The target is a flavodoxin-like domain-containing protein from Thiotrichales, and the sequence here may be just one domain of it. The site is a β-strand and the helix beside it, where a 72-residue minibinder starts out paired with the target through its own second strand.

Target sequence: MKLKILVIYASRAGSTQGVAQAIAEELVKRGVTVDMRFILDVKDVSTYHAVIIGSAIRSGRWLPEAIKFVKIHQRQLRKRPVAYFAVGITLYDNRQESRDKILAALKPVCDWVEPVDIGLFAGAMRSRRLKFLGRLLIKFLRVPEGDYRDFPAIRAWAEQLLTKIQLLIKE

Starting binder: MDVRLVEVRNDDDRIRRFLSRNGLIYHLVSLTADEADAEAALDEAARRYPSAPGVQLVRGDDKFYRVFVYYR

All structures and binding effects here are computed, and none is measured. Each trial is compared with the parent sequence, the best design up to that point. Changes always refer to the binder.

## Trial 1

The change p.Val29Ala shortens a second-strand residue that hydrogen-bonds to the backbone of target Met36 and Arg37. With this change, the binder is predicted to bind less strongly. No reliable pose emerges. Alanine keeps the same backbone groups, but its lower preference for strands may loosen the pairing.

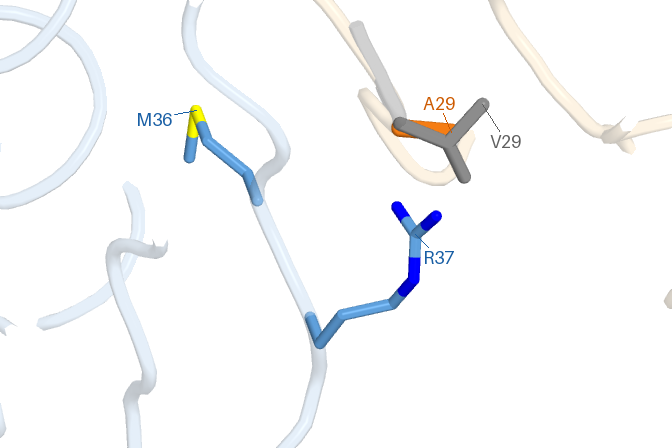
The p.Val29Ala change near target Met36 and Arg37, with the old side chain gray, the new one orange and target residues blue. Here and below, any dashes link polar atoms that lie close in one sampled model; the description keeps to bonds found in a majority of the models.

## Trial 2

In p.Asn22Thr/p.Val29Phe/p.Tyr49Glu, strand-pairing Val29 changes along with loop residues Asn22, which has no steady contact, and Tyr49, which grazes target Arg37. The variant's predicted bond with the target is weaker than the parent sequence's. Its placement is uncertain. Valine's compact, branched shape may suit position 29, though any of the changes could be responsible.

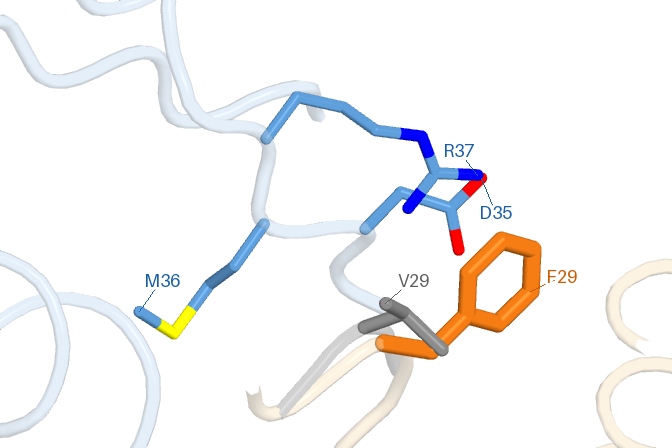
The p.Val29Phe change, overlaid on the parent pose, near target Asp35, Met36 and Arg37.

## Trial 3

The changes are p.Tyr26Ile/p.Leu31Asn/p.Arg48Trp. In the second strand, Tyr26 rests on target Phe140, and Leu31 on Ala24, Glu25 and Met36 while pairing with Val34. Helical Arg48 hydrogen-bonds to the target's Asp41 backbone. With these changes, predicted affinity falls. The model cannot place the binder confidently. Polar asparagine plausibly suits leucine's largely nonpolar patch poorly, but is not tested alone.

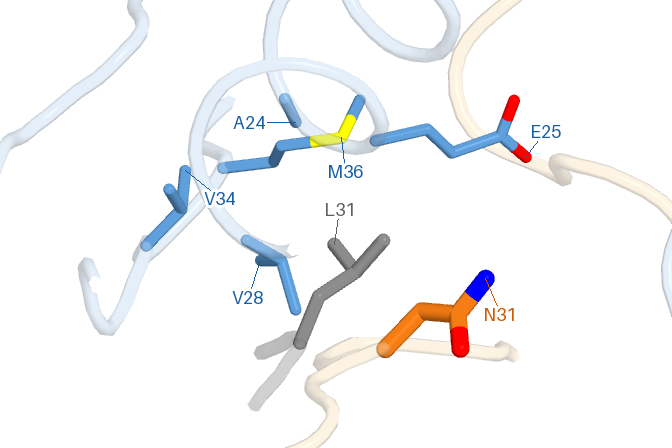
The p.Leu31Asn change, overlaid on the parent pose, near target Ala24, Glu25, Val28 and Met36.

## Trial 4

In p.Met1Gln/p.Ile15Leu/p.Arg48Val, only Arg48 is at the interface, bonding to target Asp41 but lying near the like-charged Arg37. Edited this way, the binder is expected to bind less strongly. No dependable pose results. Losing the hydrogen bond may outweigh any relief from repulsion.

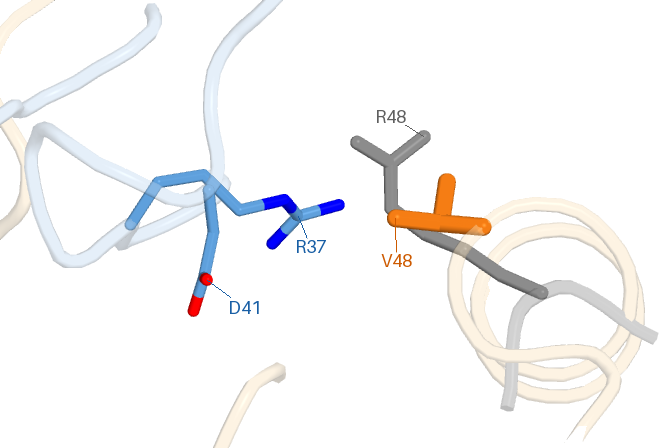
The p.Arg48Val change, overlaid on the parent pose, near target Arg37 and Asp41.

## Trial 5

The changes p.Ile15Val/p.Thr32Val/p.Asp34Trp replace noncontacting Ile15, strand residue Thr32, which hydrogen-bonds to target Thr33, and loop residue Asp34, which forms a salt bridge with target Lys2. In this variant, the modelled bond is weaker. The pose is unresolved. Removing a hydroxyl and a negative charge together probably leaves those polar target residues less well partnered.

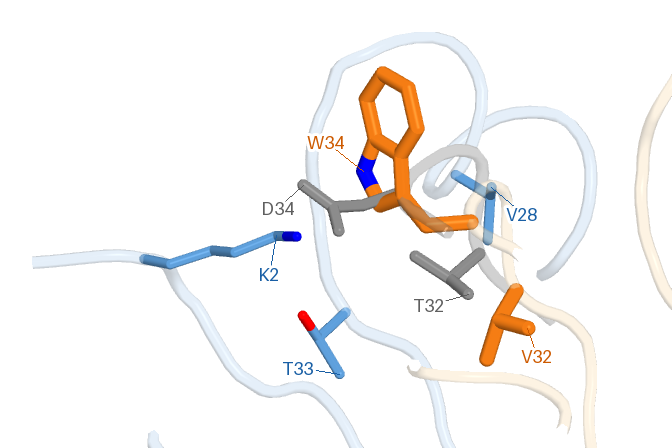
The p.Thr32Val/p.Asp34Trp changes near target Lys2, Val28 and Thr33.

## Trial 6

The change p.Phe64Asp replaces a fourth-strand ring lying against target Val28 and Lys29. With aspartate here, computed affinity falls. No convincing complex forms in the model. A carboxylate is likely a poor neighbour for nonpolar Val28 and the nearby acidic Glu25.

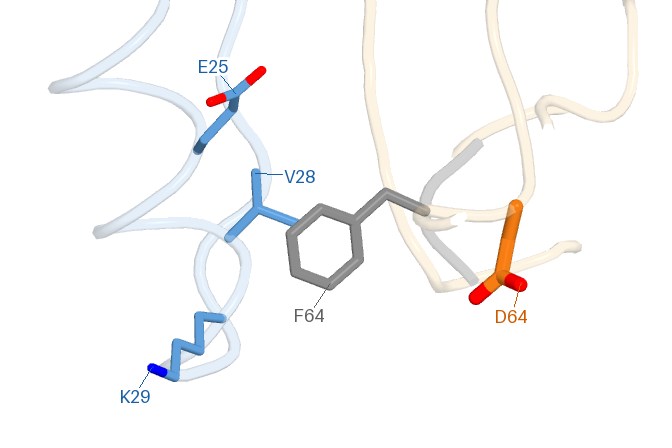
The p.Phe64Asp change, overlaid on the parent pose, near target Glu25, Val28 and Lys29.

## Trial 7

The change p.Asn22Val alters a loop residue with no steady target contact. The edited binder is predicted to bind less strongly. Its pose is uncertain, and contacts do not explain the result. Asparagine may support a loop shape that branched side chains disfavor.

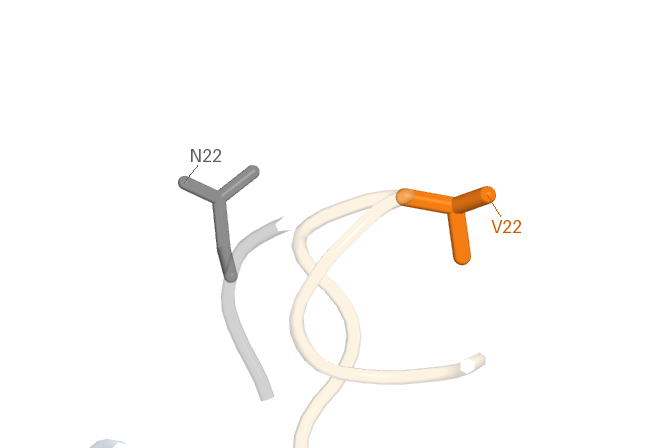
The p.Asn22Val change, overlaid on the parent pose, with no target residue close enough to draw.

## Trial 8

In p.Leu28Val/p.Glu44Trp/p.Phe68Arg, strand residue Leu28 starts against target Gln21 and Met36, helical Glu44 in a salt bridge with Lys4, and strand residue Phe68 against Phe140 and Leu141. The variant's computed bond is weaker than the parent sequence's. It has no trustworthy pose. Nonpolar packing and charge pairing are both at stake, and their effects cannot be separated.

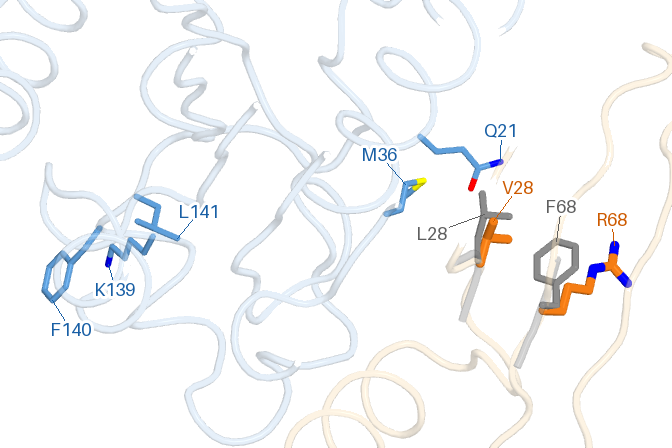
The p.Leu28Val/p.Phe68Arg changes near target Gln21, Met36, Phe140 and Leu141.

## Trial 9

The changes p.Leu31Ile/p.Gln56Leu/p.Tyr70Phe involve Leu31, which lies against the target helix and Met36, and two noncontacting strand residues. With them, predicted affinity falls. The binder's position is unclear. Isoleucine is still nonpolar, so shape may matter at 31, unless the other changes disturb the fold.

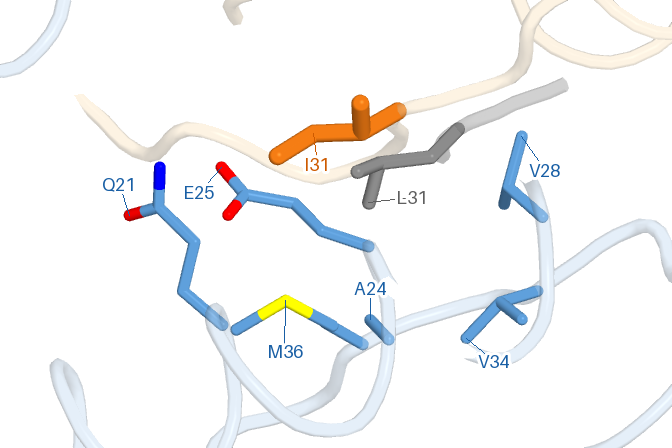
The p.Leu31Ile change, overlaid on the parent pose, near target Ala24, Glu25, Val28 and Met36.

## Trial 10

The change p.Phe64Leu puts a smaller nonpolar residue where the ring meets target Val28 and Lys29. So edited, the binder is expected to bind less strongly. No reliable pose is found. Nonpolar character alone appears insufficient here.

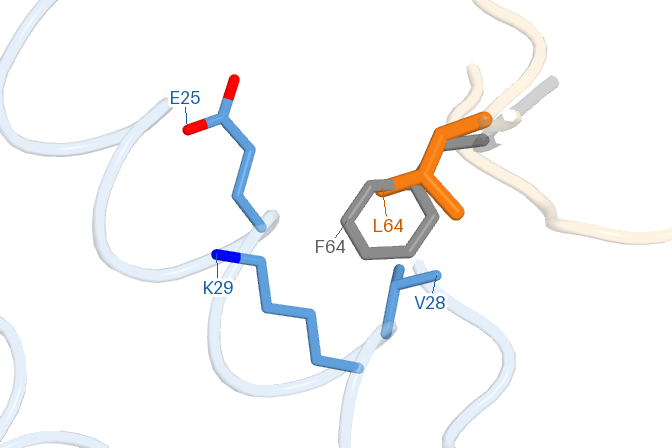
The p.Phe64Leu change near target Glu25, Val28 and Lys29.

## Trial 11

In p.Leu24Glu/p.Phe64Leu/p.Tyr71His, the same replacement joins changes to Leu24, a noncontacting loop residue, and Tyr71, a strand residue grazing target Asp41. The variant's predicted bond is weaker than the parent sequence's. The pose remains uncertain, and the added changes do not rescue Leu64.

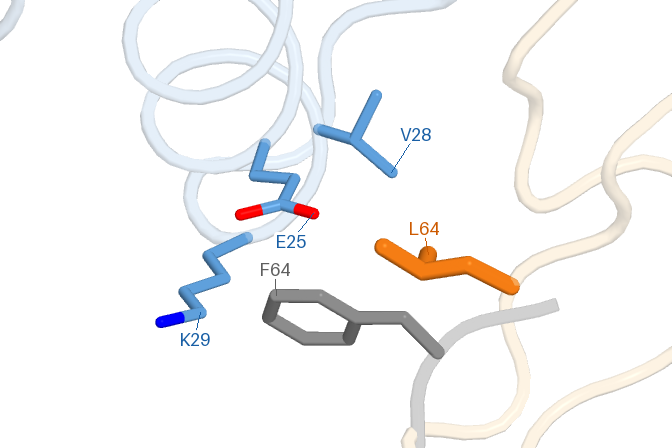
The p.Phe64Leu change beside target Glu25, Val28 and Lys29.

## Trial 12

The change p.Ser30Thr adds a methyl group to a second-strand residue that only brushes target Val34 and Asp35. With it, predicted affinity rises, and the variant becomes the parent sequence. Thr30 hydrogen-bonds to target Asp35. The pose shifts, bringing binder Asp37 against target Thr33 and ending binder Glu44's close approach to the like-charged Asp35. Threonine's branching probably steadies the strand and orients the hydroxyl.

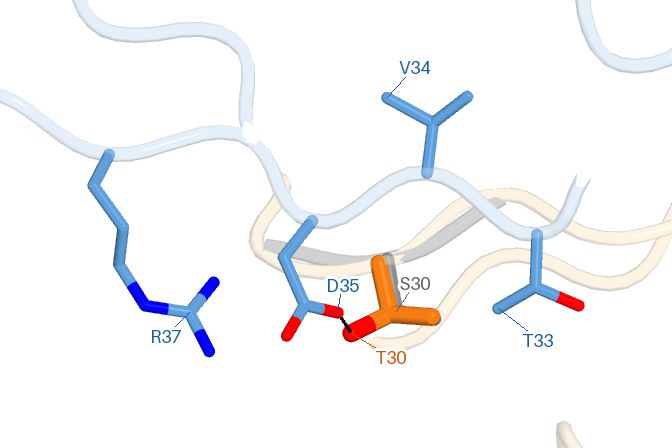
The p.Ser30Thr change near target Thr33, Val34, Asp35 and Arg37.

## Trial 13

The change p.Leu31Gln replaces a leucine that now contacts target Ala24, Glu25 and Val28 while pairing with Val34. The edited binder is predicted to bind far less strongly. It loses any confident pose. A polar amide probably fits this patch badly, and the asparagine and isoleucine variants are also consistent with a preference for leucine.

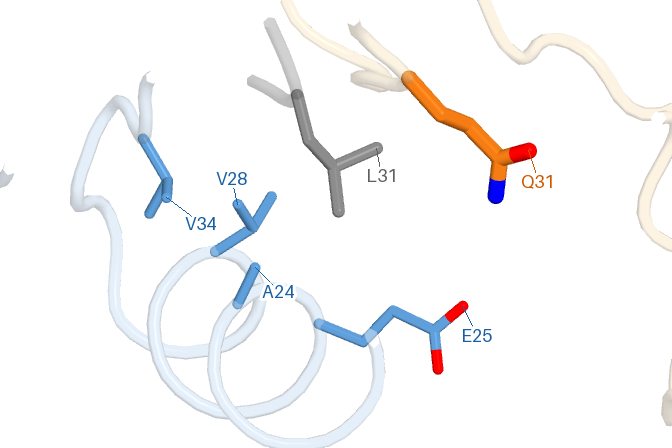
The p.Leu31Gln change, overlaid on the parent pose, near target Ala24, Glu25, Val28 and Val34.

## Trial 14

In p.Ala33Pro/p.Glu39Arg/p.Phe64Thr, loop residue Ala33 initially grazes target Val28, helical Glu39 has no steady contact, and Phe64 covers target Val28 and Lys29. The variant's modelled bond is stronger, making it the parent sequence. Pro33 sits against target Gly31, Thr64 retains the Val28 contact, and Arg39 stays clear of the target. Binder Asp37 stops packing against target Thr33. Proline may stiffen the loop, and threonine may suit the strand better than aspartate or leucine, but neither is isolated.

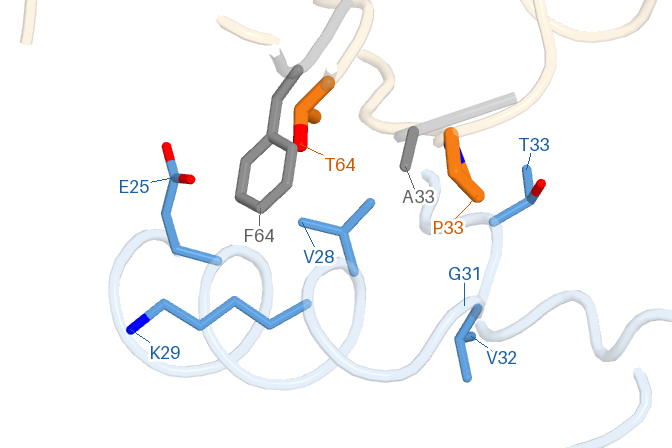
The p.Ala33Pro/p.Phe64Thr changes near target Glu25, Val28, Lys29 and Gly31.

## Trial 15

The changes are p.Arg48Tyr/p.Tyr49Gln/p.Arg66His. Arg48 bonds to the target's Asp41 backbone, Tyr49 skims Arg37 and Asp41, and fourth-strand Arg66 lightly touches Glu25. With these changes, computed affinity falls. None of the new residues makes steady contact. As with tryptophan and valine at 48, losing arginine's hydrogen bond may contribute, though other changes always accompany it.

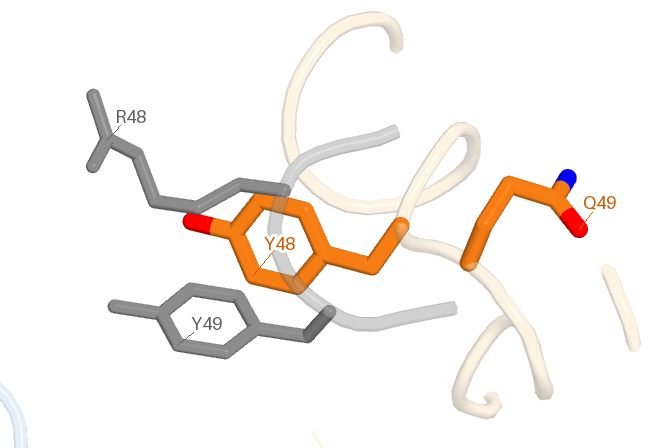
The p.Arg48Tyr/p.Tyr49Gln changes, with the parent overlaid on the new pose and no target residue close enough to draw.

## Trial 16

The changes p.Glu7Tyr/p.Phe18Arg/p.Pro53Val affect the first strand, first helix and third strand, all at positions without steady target contact. The edited binder is predicted to bind more strongly and becomes the parent sequence. The new residues make no steady contact either, leaving the gain unexplained by the interface. Tyrosine and valine both favor strands and may firm up the fold.

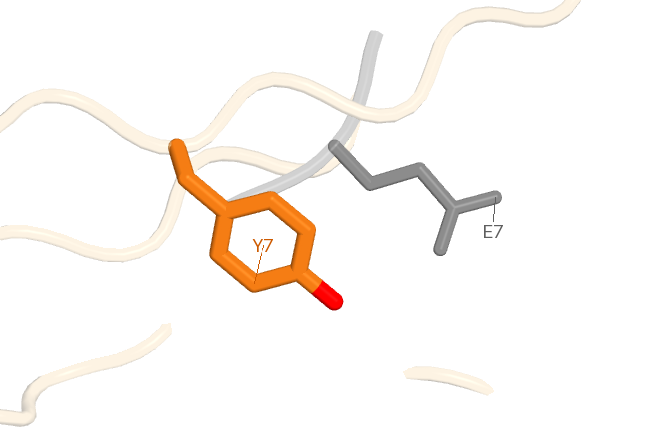
The p.Glu7Tyr change, with the parent overlaid on the new pose and no target residue close enough to draw.

## Trial 17

The change p.Leu28Lys puts a charge where leucine lies against target Gln21 and Met36. In this variant, the predicted bond is far weaker. Lys28 instead lies against target Arg37 and forms a salt bridge with Asp41, while binder Asp62 leaves the like-charged Glu25. These gains apparently cannot replace leucine's packing, which the shorter valine may also have compromised.

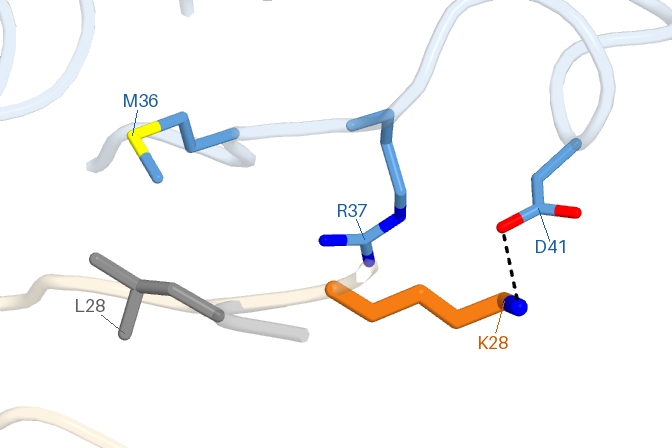
The p.Leu28Lys change, with the parent overlaid on the new pose, near target Met36, Arg37 and Asp41.

## The resulting design

The best design comes from trial 16 and carries p.Glu7Tyr/p.Phe18Arg/p.Ser30Thr/p.Ala33Pro/p.Glu39Arg/p.Pro53Val/p.Phe64Thr. Its predicted binding is far better than the starting binder's, and its interface is modelled with confidence.

Final binder: MDVRLVYVRNDDDRIRRRLSRNGLIYHLVTLTPDEADARAALDEAARRYPSAVGVQLVRGDDKTYRVFVYYR

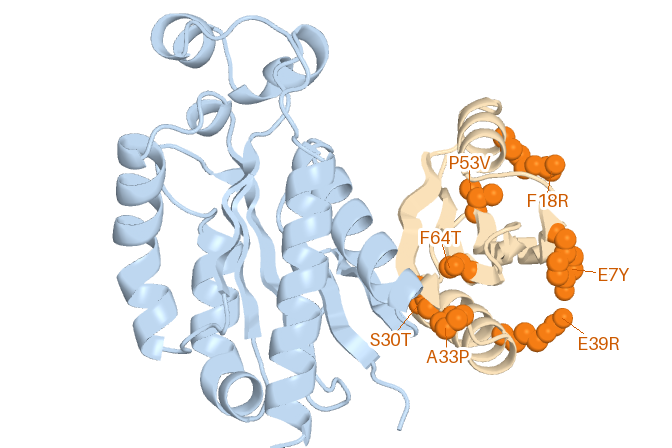
The final complex, with the target pale blue, the binder pale orange and side chains that differ from the start as orange spheres.

## What the target wants

The predictions favor an interface carried by binder positions 28 to 32. Val29 and Leu31 pair through their backbones with target Met36 and Val34. Leucines at 28 and 31 pack against Met36 and the target helix, while threonines at 30 and 32 hydrogen-bond to target Asp35 and Thr33.

Around this strand, the favored design has aspartates at 34 and 37 for target Lys2, Arg66 for Glu25 and Arg48 for the Asp41 backbone. Pro33 and Thr64 supply compact contacts with target Gly31 and Val28. The evidence for these positions comes from combined changes or the modelled structure alone.

The predictions argue most strongly against lysine at 28 and glutamine at 31, suggesting that both need nonpolar side chains. They also disfavor alanine at 29, aspartate or leucine at 64, and valine at 22, even though that loop position makes no steady contact with the target.